The antibody Fv described here covers a face of bacterial DNA polymerase III subunit alpha made largely of beta strands, with adjoining loops and a bit of helix. Glutamates are scattered over this surface, among patches where nonpolar side chains can rest. Nothing here is measured in the lab: the structures are modelled, and each effect is judged by computation.

Target sequence: MNNNLLRMVYFEQEDILHLTLSAEPEAGCVEISPHITAELNEQGELIGIEIMNARAFLRDVILETVQAKLLQLSRAPTA

Starting design: VH: QVQLVQSGAEVKKPGASVKVSCKAFGYTFTDYFIHWVRQAPGQGLEWVGWIDPENGVTNYAQKFQGRVTMTRDTSISTAYMELSRLRSDDTAVYYCARPLGARRDAGIWGQGTMVTVSS VL: DIQMTQSPSSVSASVGDRVTIACRASESISRHLNWYQQRPGKAPQLLIYAASNLASGVPSRFSGSGSGTDFTLTINSLQPEDFATYYCQQTLKSPYTFGGGTKLEIK

Modelled complex:
């Protein structure tokens, strides 16, 4: 797993977020979900990520994370 | 206004090289790949390769590997494609194109550059 | 290399007709398929990306469908400006090969 983010670009008109994880040439890709594509080198290693409908994706992830944390906090034992 | 403007038509002899330029206007040049696609007279489209202007990384179709070189000059927002050891079957219109945002589409095209290779 | 086969190679139709153009990939390309329109003497123009997404400014009478190996471009209610050549392109992996084209002619 490549954890280094080299570049992140948001294409506002198309609502696409692109993450560059490696400067290696792209040779192919795999659809992770309907809006998320993993970009691969010749060896099949992850070198980039393309996210379509990025605003909706980020909104949903942020909301889900915050709501899950709020639920966790409301169930924590009190002294 | 987003556009790609290509250099003018070229006539070359077999064995020569040609270098086509593609100047970008109206957008951040380094944010988008530049694809090169050619079309022989009366024929279909053929993908040649792409360049990432940010870092100069390229990917070429195997057919052109060893004969094509794609470069760019970010100071003048210009991409280049050079094809060497020209043959008569390299006669074609050569297009540059930029994606809309998905790096693998060709949403905006240059006007094309006719390269004629004849003896 | 992934081979892209378009059918038919040409079709004659009248204004107002519904036209369907097929594109088949030699192996699964998921939804990584684009459609382009090229009018005579002009550069191609993107119509559809990722199999079914309409590019900005493209009329809604154009639609794309399919996944895997079989894809379709449909033009509902053909207009005079739609008489052109249409190309599919796979974008799963390099080289990003095009289909042979389908010429749509006025009857």
């Amino acid at each position: 797993m490549n954890n280094n983010l080299l570049r992140m670009v948001y294409f506002e008109q198309e609502d696409i977020l692109h993450l560059t994880l490696s400067a290696e040439p792209e040779a192919g890709c795999v659809e992770i979900s309907p809006h998320i594509t993993a970009e691969l080198n010749e060896q099949g290693e992850l070198i980039g990520i393309e996210i379509m409908n990025a605003r909706a994706f980020l909104r949903d992830v942020i909301l889900e994370t915050v709501q899950a944390k709020l639920l966790q906090l409301s169930r924590a034992p009190t002294a | 206004q987003v556009q790609l403007v290509q250099s003018g038509a070229e006539v070359k002899k077999p064995g020569a090289s040609v270098k086509v330029s593609c100047k970008a206007f109206g957008y951040t040049f380094t944010d988008y790949f530049i694809h090169w696609v050619r079309q022989a007279p009366g024929q279909g489209l053929e993908w040649v390769g792409w360049i990432d202007p940010e870092n100069g990384v390229t990917n070429y179709a195997q057919k052109f590997q060893g004969r094509v070189t794609m470069t760019r000059d970010t100071s003048i927002s210009t991409a280049y494609m050079e094809l060497s050891r020209l043959r008569s079957d390299d006669t074609a219109v050569y297009y540059c194109a930029r994606p809309l945002g998905a790096r693998r589409d060709a949403g905006i095209w240059g006007q094309g550059t006719m390269v004629t290779v004849s003896s | 290399d992934i081979q892209m086969t378009q059918s038919p190679s040409s079709v004659s139709a009248s204004v107002g007709d519904r036209v369907t153009i097929a594109c088949r990939a030699s192996e699964s390309i998921s939804r990584h398929l684009n459609w382009y329109q090229q009018r005579p003497g002009k550069a191609p123009q993107l119509l559809i990306y990722a199999a079914s997404n309409l590019a900005s400014g493209v009329p809604s009478r154009f639609s794309g469908s399919g996944s895997g190996t079989d894809f379709t471009l449909t033009i509902n209610s053909l207009q005079p400006e739609d008489f052109a050549t249409y190309y599919c392109q796979q974008t799963l992996k390099s080289p990003y090969t095009f289909g042979g084209g389908t010429k749509l002619e006025i009857k």

HC and LC mark the binder's heavy and light chains, each numbered sequentially rather than by an antibody scheme. Each round alters the parent, meaning the best design so far.

Round 1 changes HC Leu100 to Asn and HC Arg104 to Asn. The leucine rests on target Glu14, while the arginine lies against target Cys29 and forms salt bridges with Glu26, Glu39 and Glu50. The calculation strongly disfavors the pair. No reliable complex emerges, plausibly because a short neutral amide cannot serve that acidic cluster.

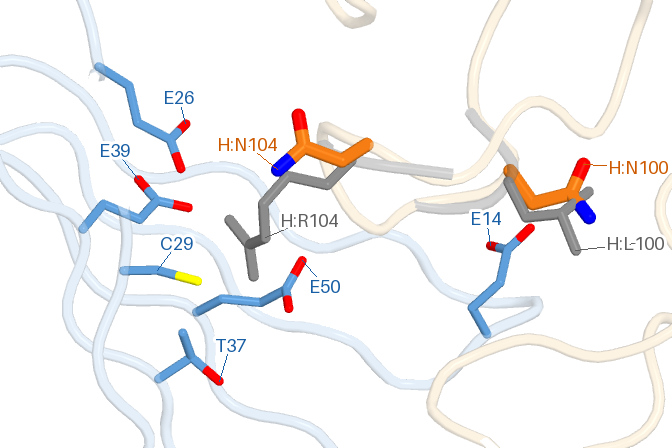
HC Arg104 to Asn and HC Leu100 to Asn near target Glu14, Glu26, Glu39 and Glu50, with old side chains gray, new ones orange and target residues blue. These views use one predicted model apiece and draw its polar contacts as dashes; the description keeps to bonds found in a majority of the models.

Round 2 combines HC Glu54 to Ala with HC Arg104 to Tyr. The glutamate pairs with target Arg7, the arginine with the acidic cluster. Binding is predicted to weaken greatly. The Fv cannot be placed with confidence, perhaps because both replacements remove complementary charges.

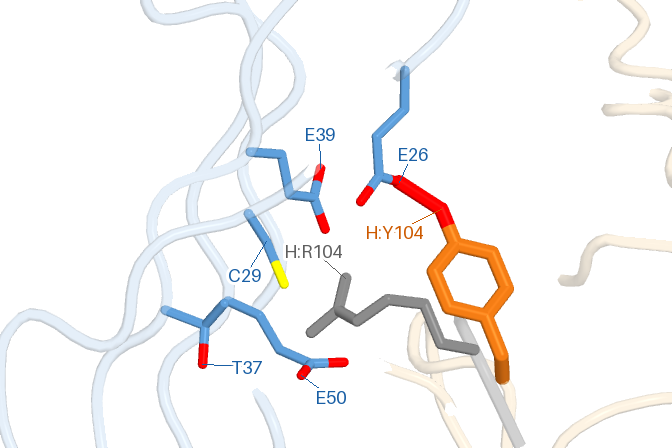
HC Arg104 to Tyr beside target Glu26, Cys29, Glu39 and Glu50.

Round 3 tries HC Tyr32 to Val and HC Arg103 to Tyr. The original tyrosine contacts target Phe11; the arginine hydrogen-bonds to target His18 and pairs with Glu39, though it sits near the like-charged Arg7. This is expected to hurt badly. The geometry is uncertain, so lost ring packing and lost charge are only suspected causes.

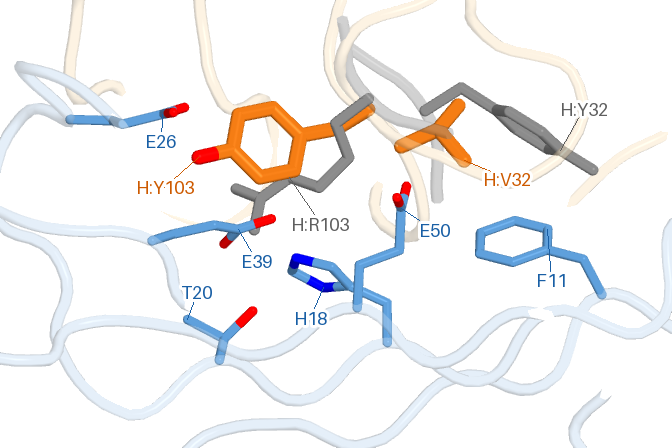
HC Arg103 to Tyr and HC Tyr32 to Val, with target Phe11, His18 and Glu39.

Round 4 makes HC Glu54 to Arg, HC Gly101 to Glu, HC Arg104 to Thr and LC Leu92 to Arg. Besides the salt bridges already described, this involves a glycine lying near target Glu14 and Glu50, and a leucine that meets target Cys29 through both side chain and backbone. The set is predicted to destabilize the complex severely. No dependable arrangement results; new like charges facing target Arg7 and the glutamates may contribute.

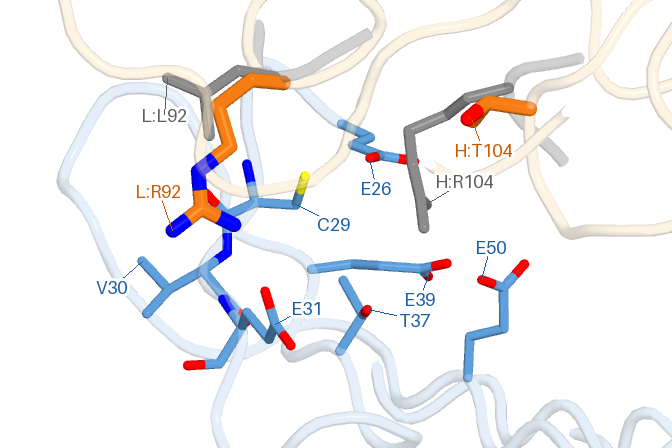
LC Leu92 to Arg and HC Arg104 to Thr, overlaid on the parent's pose, near target Glu26, Cys29 and Glu39.

Round 5 changes LC His32 to Phe, LC Thr91 to Val, LC Leu92 to Ser and LC Lys93 to Asn. The histidine lies on target Cys29 and Thr37, the leucine on Cys29, and the other two only graze that strand. The calculation favors the set, which becomes the parent. The phenyl ring also covers target Val30 and Glu31, the serine keeps the backbone hydrogen bond, and LC Arg31 now engages target Glu31 and Thr37. Broader packing is a likely reason, though no replacement is isolated.

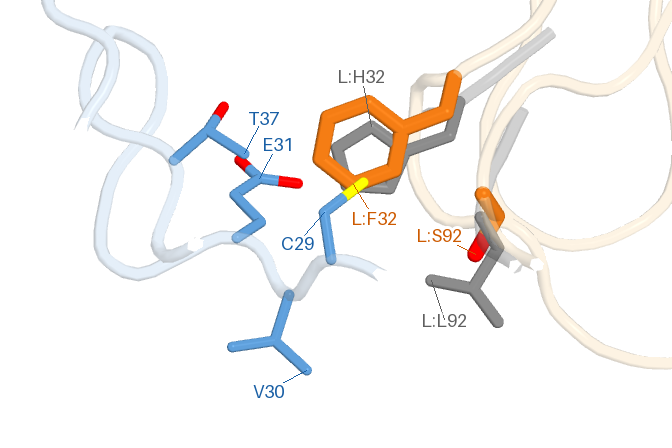
LC His32 to Phe and LC Leu92 to Ser at target Cys29, Val30, Glu31 and Thr37.

Round 6 pairs LC Phe32 to Leu, on that same patch, with LC Tyr96 to Asn, where the tyrosine brushes target Glu26. It is predicted to weaken binding. The leucine holds only target Cys29 and the asparagine has no lasting contact, suggesting that a branched side chain covers these strands less well than a flat ring.

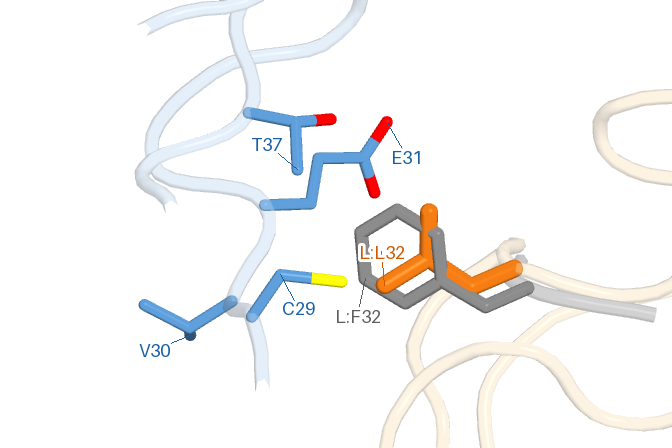
LC Phe32 to Leu facing target Cys29, Val30, Glu31 and Thr37.

Round 7 takes LC Phe32 to His and LC Ser92 to Leu, both at target Cys29. The combination is heavily disfavored by the calculation and gives no trustworthy structure. Both incoming residues contact the target in the starting design, so the contacts do not explain so large a drop.

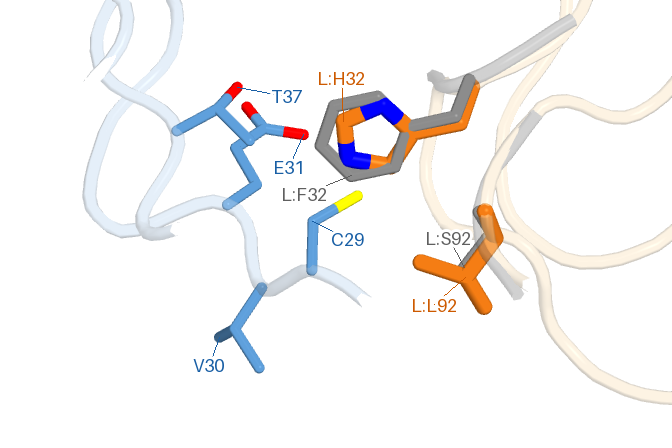
LC Phe32 to His and LC Ser92 to Leu around target Cys29 and Thr37.

Round 8 introduces HC Arg104 to Met, LC Arg31 to Ser, LC Tyr49 to Val and LC Ser92 to Lys. The HC arginine serves the acidic cluster, the LC arginine hydrogen-bonds to target Thr37 and the Pro34 backbone, the tyrosine skims Met52, and the serine bonds to Cys29. These changes are expected to hurt. Lysine preserves the backbone bond, but the other new residues make little contact, so lost polar interactions are the probable cost.

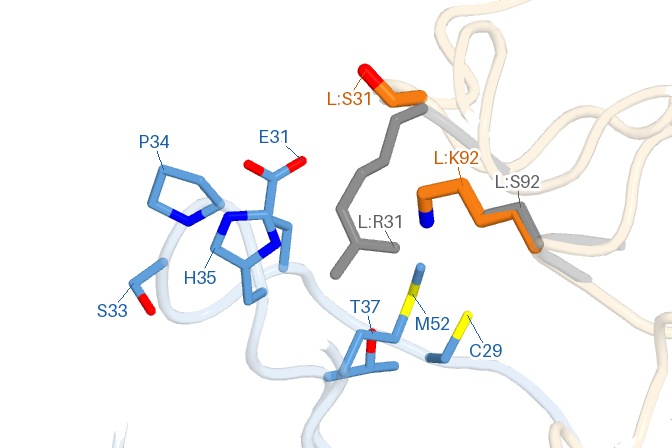
LC Arg31 to Ser and LC Ser92 to Lys near target Cys29, Glu31, Pro34 and Thr37.

Round 9 tests HC Leu100 to Asn, on target Glu14, and LC Tyr49 to Asn, at the fringe of target Met52. Predicted binding is essentially unchanged, and the parent stays. The HC asparagine still meets the glutamate, while the LC one loses touch. This tolerance points to the loss of HC Arg104 as the main problem in round 1.

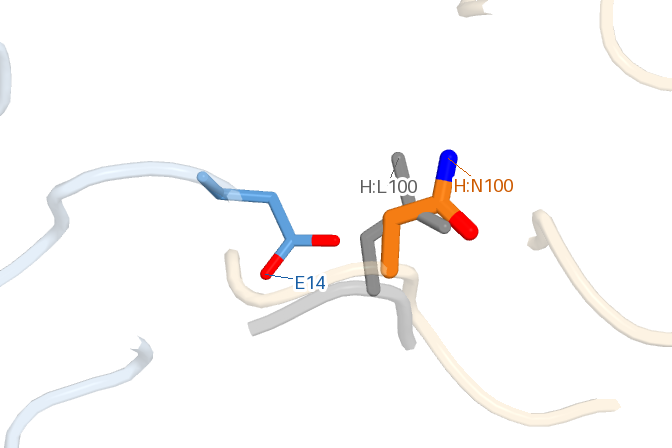
HC Leu100 to Asn next to target Glu14.

Round 10 makes HC Thr58 to Ile, HC Leu100 to Ile, LC Arg31 to Met and LC Phe32 to Leu. The HC residues sit by target Pro25 and Glu14 respectively, and the LC pair spans target Glu31 and Thr37. The variant is predicted to destabilize the complex. Methionine lacks the arginine's hydrogen bonds and leucine again reaches only target Cys29, losses that seem to outweigh new packing by HC Ala102.

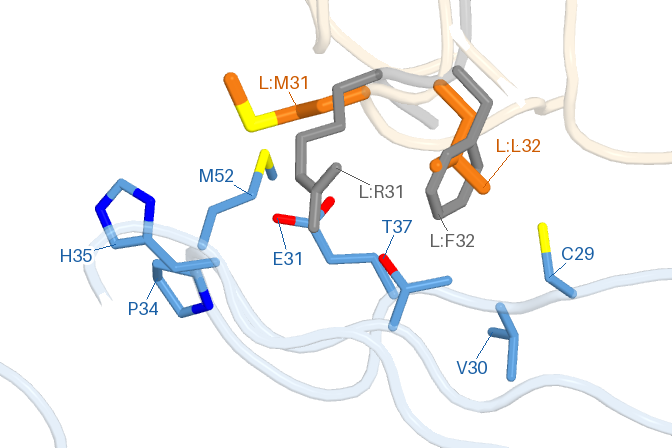
LC Arg31 to Met and LC Phe32 to Leu with target Cys29, Glu31, Pro34 and Thr37.

Round 11 combines HC Thr30 to Trp, LC Arg31 to Trp, LC Phe32 to Asn and LC Ser92 to Leu. The threonine's backbone bonds to target Arg7, and the LC residues hold the patch around target Cys29 and Thr37. Much weaker binding is predicted. With no credible placement, one can only infer that losing the phenyl ring and the arginine together is costly.

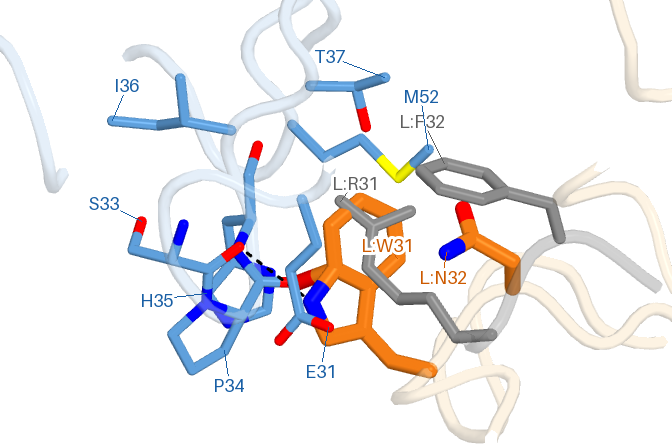
LC Arg31 to Trp and LC Phe32 to Asn beside target Glu31, Pro34 and Thr37.

Round 12 changes HC Tyr32 to Arg and LC Asn93 to Lys. The tyrosine leans on target Phe11, and the asparagine lightly touches target Ala27 through Cys29. The calculation strongly favors this pair, and both carry forward. Arginine keeps the contact with target Phe11, HC Asp31 pairs with target Arg7, and HC Ala102 settles on target Phe11 and His18. Extra positive charge may suit this acidic face, although the two effects cannot be separated.

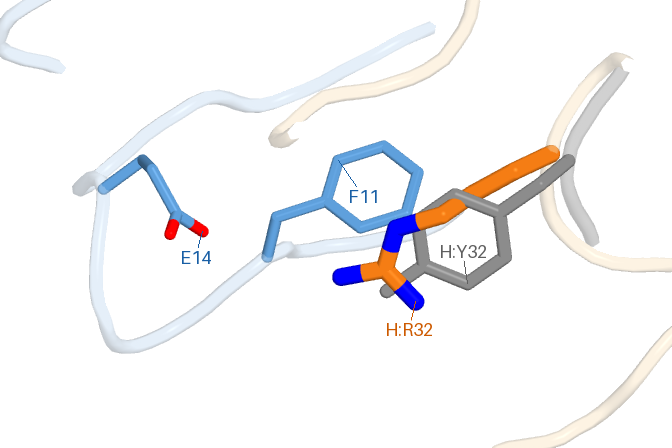
HC Tyr32 to Arg by target Phe11 and Glu14.

Round 13 tries HC Glu54 to Lys, HC Leu100 to Gly, HC Arg103 to Leu and LC Ser94 to Ala. On the target, the glutamate contacts Arg7, the leucine Glu14, the arginine His18, Glu26 and Glu39, and the serine the Ala27 backbone. The set is expected to hurt greatly. Lysine puts a like charge beside target Arg7, and the new leucine's packing on target Phe11, Ile16, His18 and Glu50 apparently cannot offset that and the lost salt bridges.

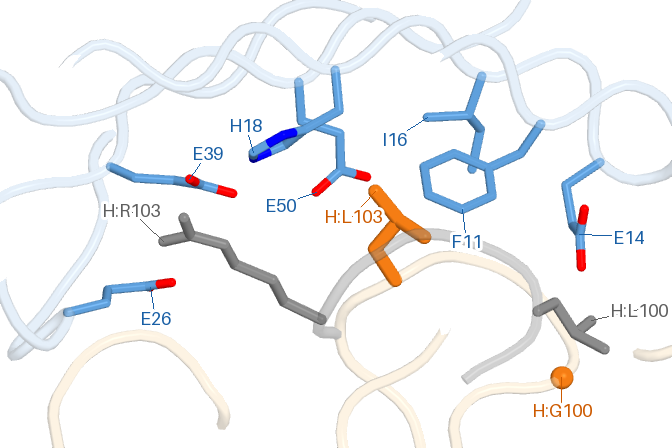
HC Arg103 to Leu and HC Leu100 to Gly among target Phe11, Glu14, His18 and Glu39.

Round 14 takes HC Leu100 to Arg, at target Glu14, and LC Ser92 to Leu, at the backbone bond to target Cys29. The pair is predicted to stabilize the complex and joins the parent. Leucine adds side-chain contact with the cysteine. The new arginine lies against target Glu14, but it is HC Arg98 that gains the salt bridge there, so any benefit may be partly indirect. HC Ala102 gains a backbone bond to target Glu50, while HC Arg104 lets go of target Glu39.

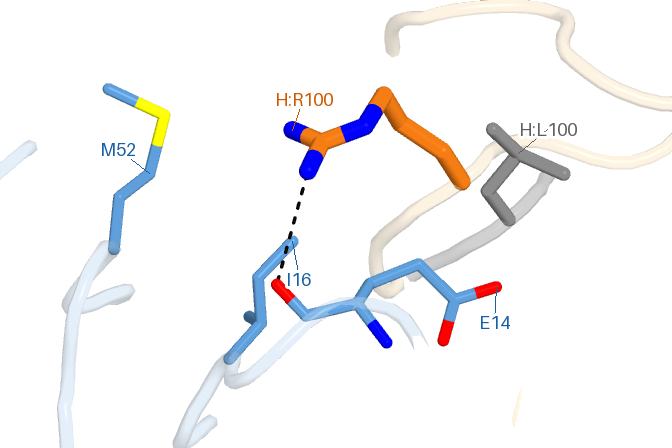
HC Leu100 to Arg near target Glu14, Ile16 and Met52.

Round 15 pairs HC Arg103 to Ser with LC Tyr49 to Glu. The arginine holds target His18, Glu26 and Glu39, and the framework tyrosine now rests on target Met52. A large loss of affinity is predicted. Serine seems too short for the cluster and glutamate ill suited to the methionine, and HC Arg104 regaining target Glu39 does not compensate.

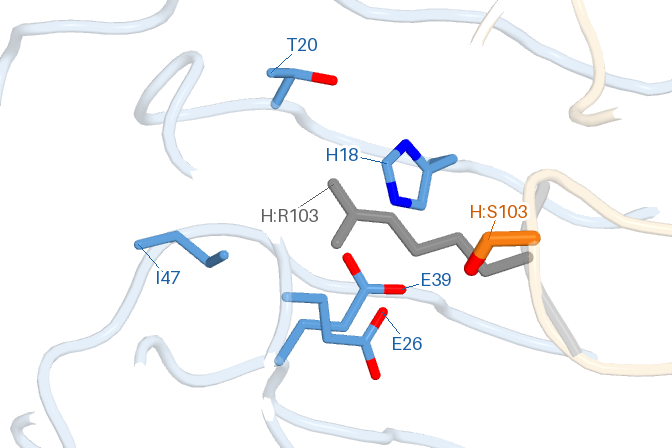
HC Arg103 to Ser facing target His18, Glu26 and Glu39.

Round 16 makes HC Arg100 to Tyr, on target Glu14, and HC Arg104 to Trp, at target Glu26 and Cys29. The calculation sharply disfavors it. The complex is not reliably modelled, possibly because bulky neutral rings replace flexible cations beside glutamates.

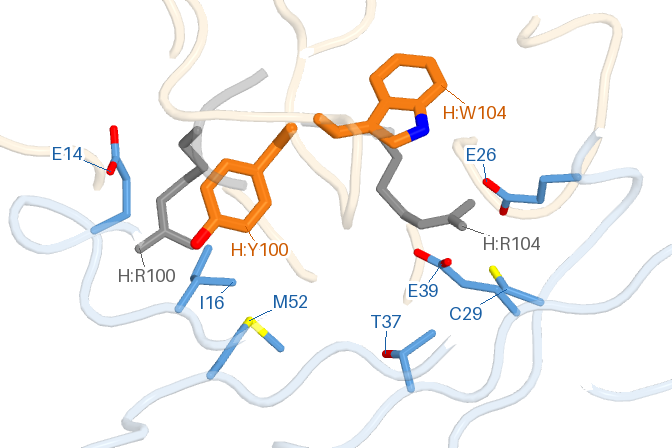
HC Arg104 to Trp and HC Arg100 to Tyr with target Glu14, Glu26, Cys29 and Glu39.

The best design overall is the round 14 variant, predicted to bind far better than the start. Its net replacements are HC Tyr32 to Arg, HC Leu100 to Arg, LC His32 to Phe and LC Thr91 to Val, and its interface is modelled with confidence.

Final design: VH: QVQLVQSGAEVKKPGASVKVSCKAFGYTFTDRFIHWVRQAPGQGLEWVGWIDPENGVTNYAQKFQGRVTMTRDTSISTAYMELSRLRSDDTAVYYCARPRGARRDAGIWGQGTMVTVSS VL: DIQMTQSPSSVSASVGDRVTIACRASESISRFLNWYQQRPGKAPQLLIYAASNLASGVPSRFSGSGSGTDFTLTINSLQPEDFATYYCQQVLKSPYTFGGGTKLEIK

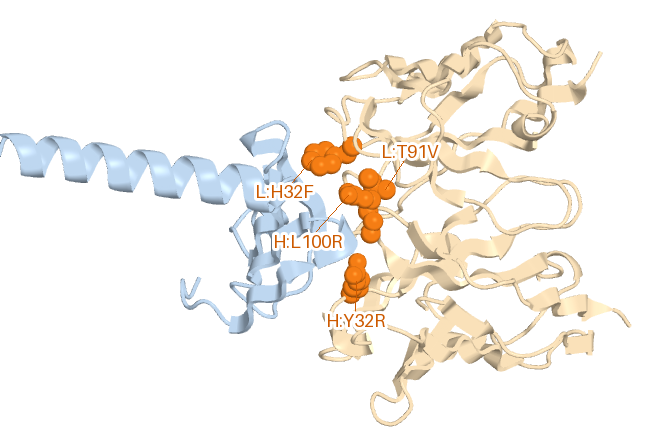
The whole final complex, with the target pale blue, the binder pale orange and side chains that differ from the start as orange spheres.

The predictions favor long, positive side chains facing this target's glutamates: HC Arg103 at target Glu26, Glu39 and nearby His18, HC Arg104 at target Glu26, and HC Arg32 and HC Arg98 at target Glu14. HC position 100 appears more tolerant. Target Arg7 calls for the opposite charge, supplied by HC Glu54. For packing, the models favor the ring of LC Phe32 across target Cys29 to Glu31 and Thr37, small HC Ala102 on target Phe11 and His18, and LC Tyr49 on target Met52. LC position 92 bonds to target Cys29 through its backbone, with leucine adding contact. Although always tested alongside other changes, the things to avoid are replacing HC Arg103 or HC Arg104, shrinking LC Phe32, and putting a positive charge at HC position 54.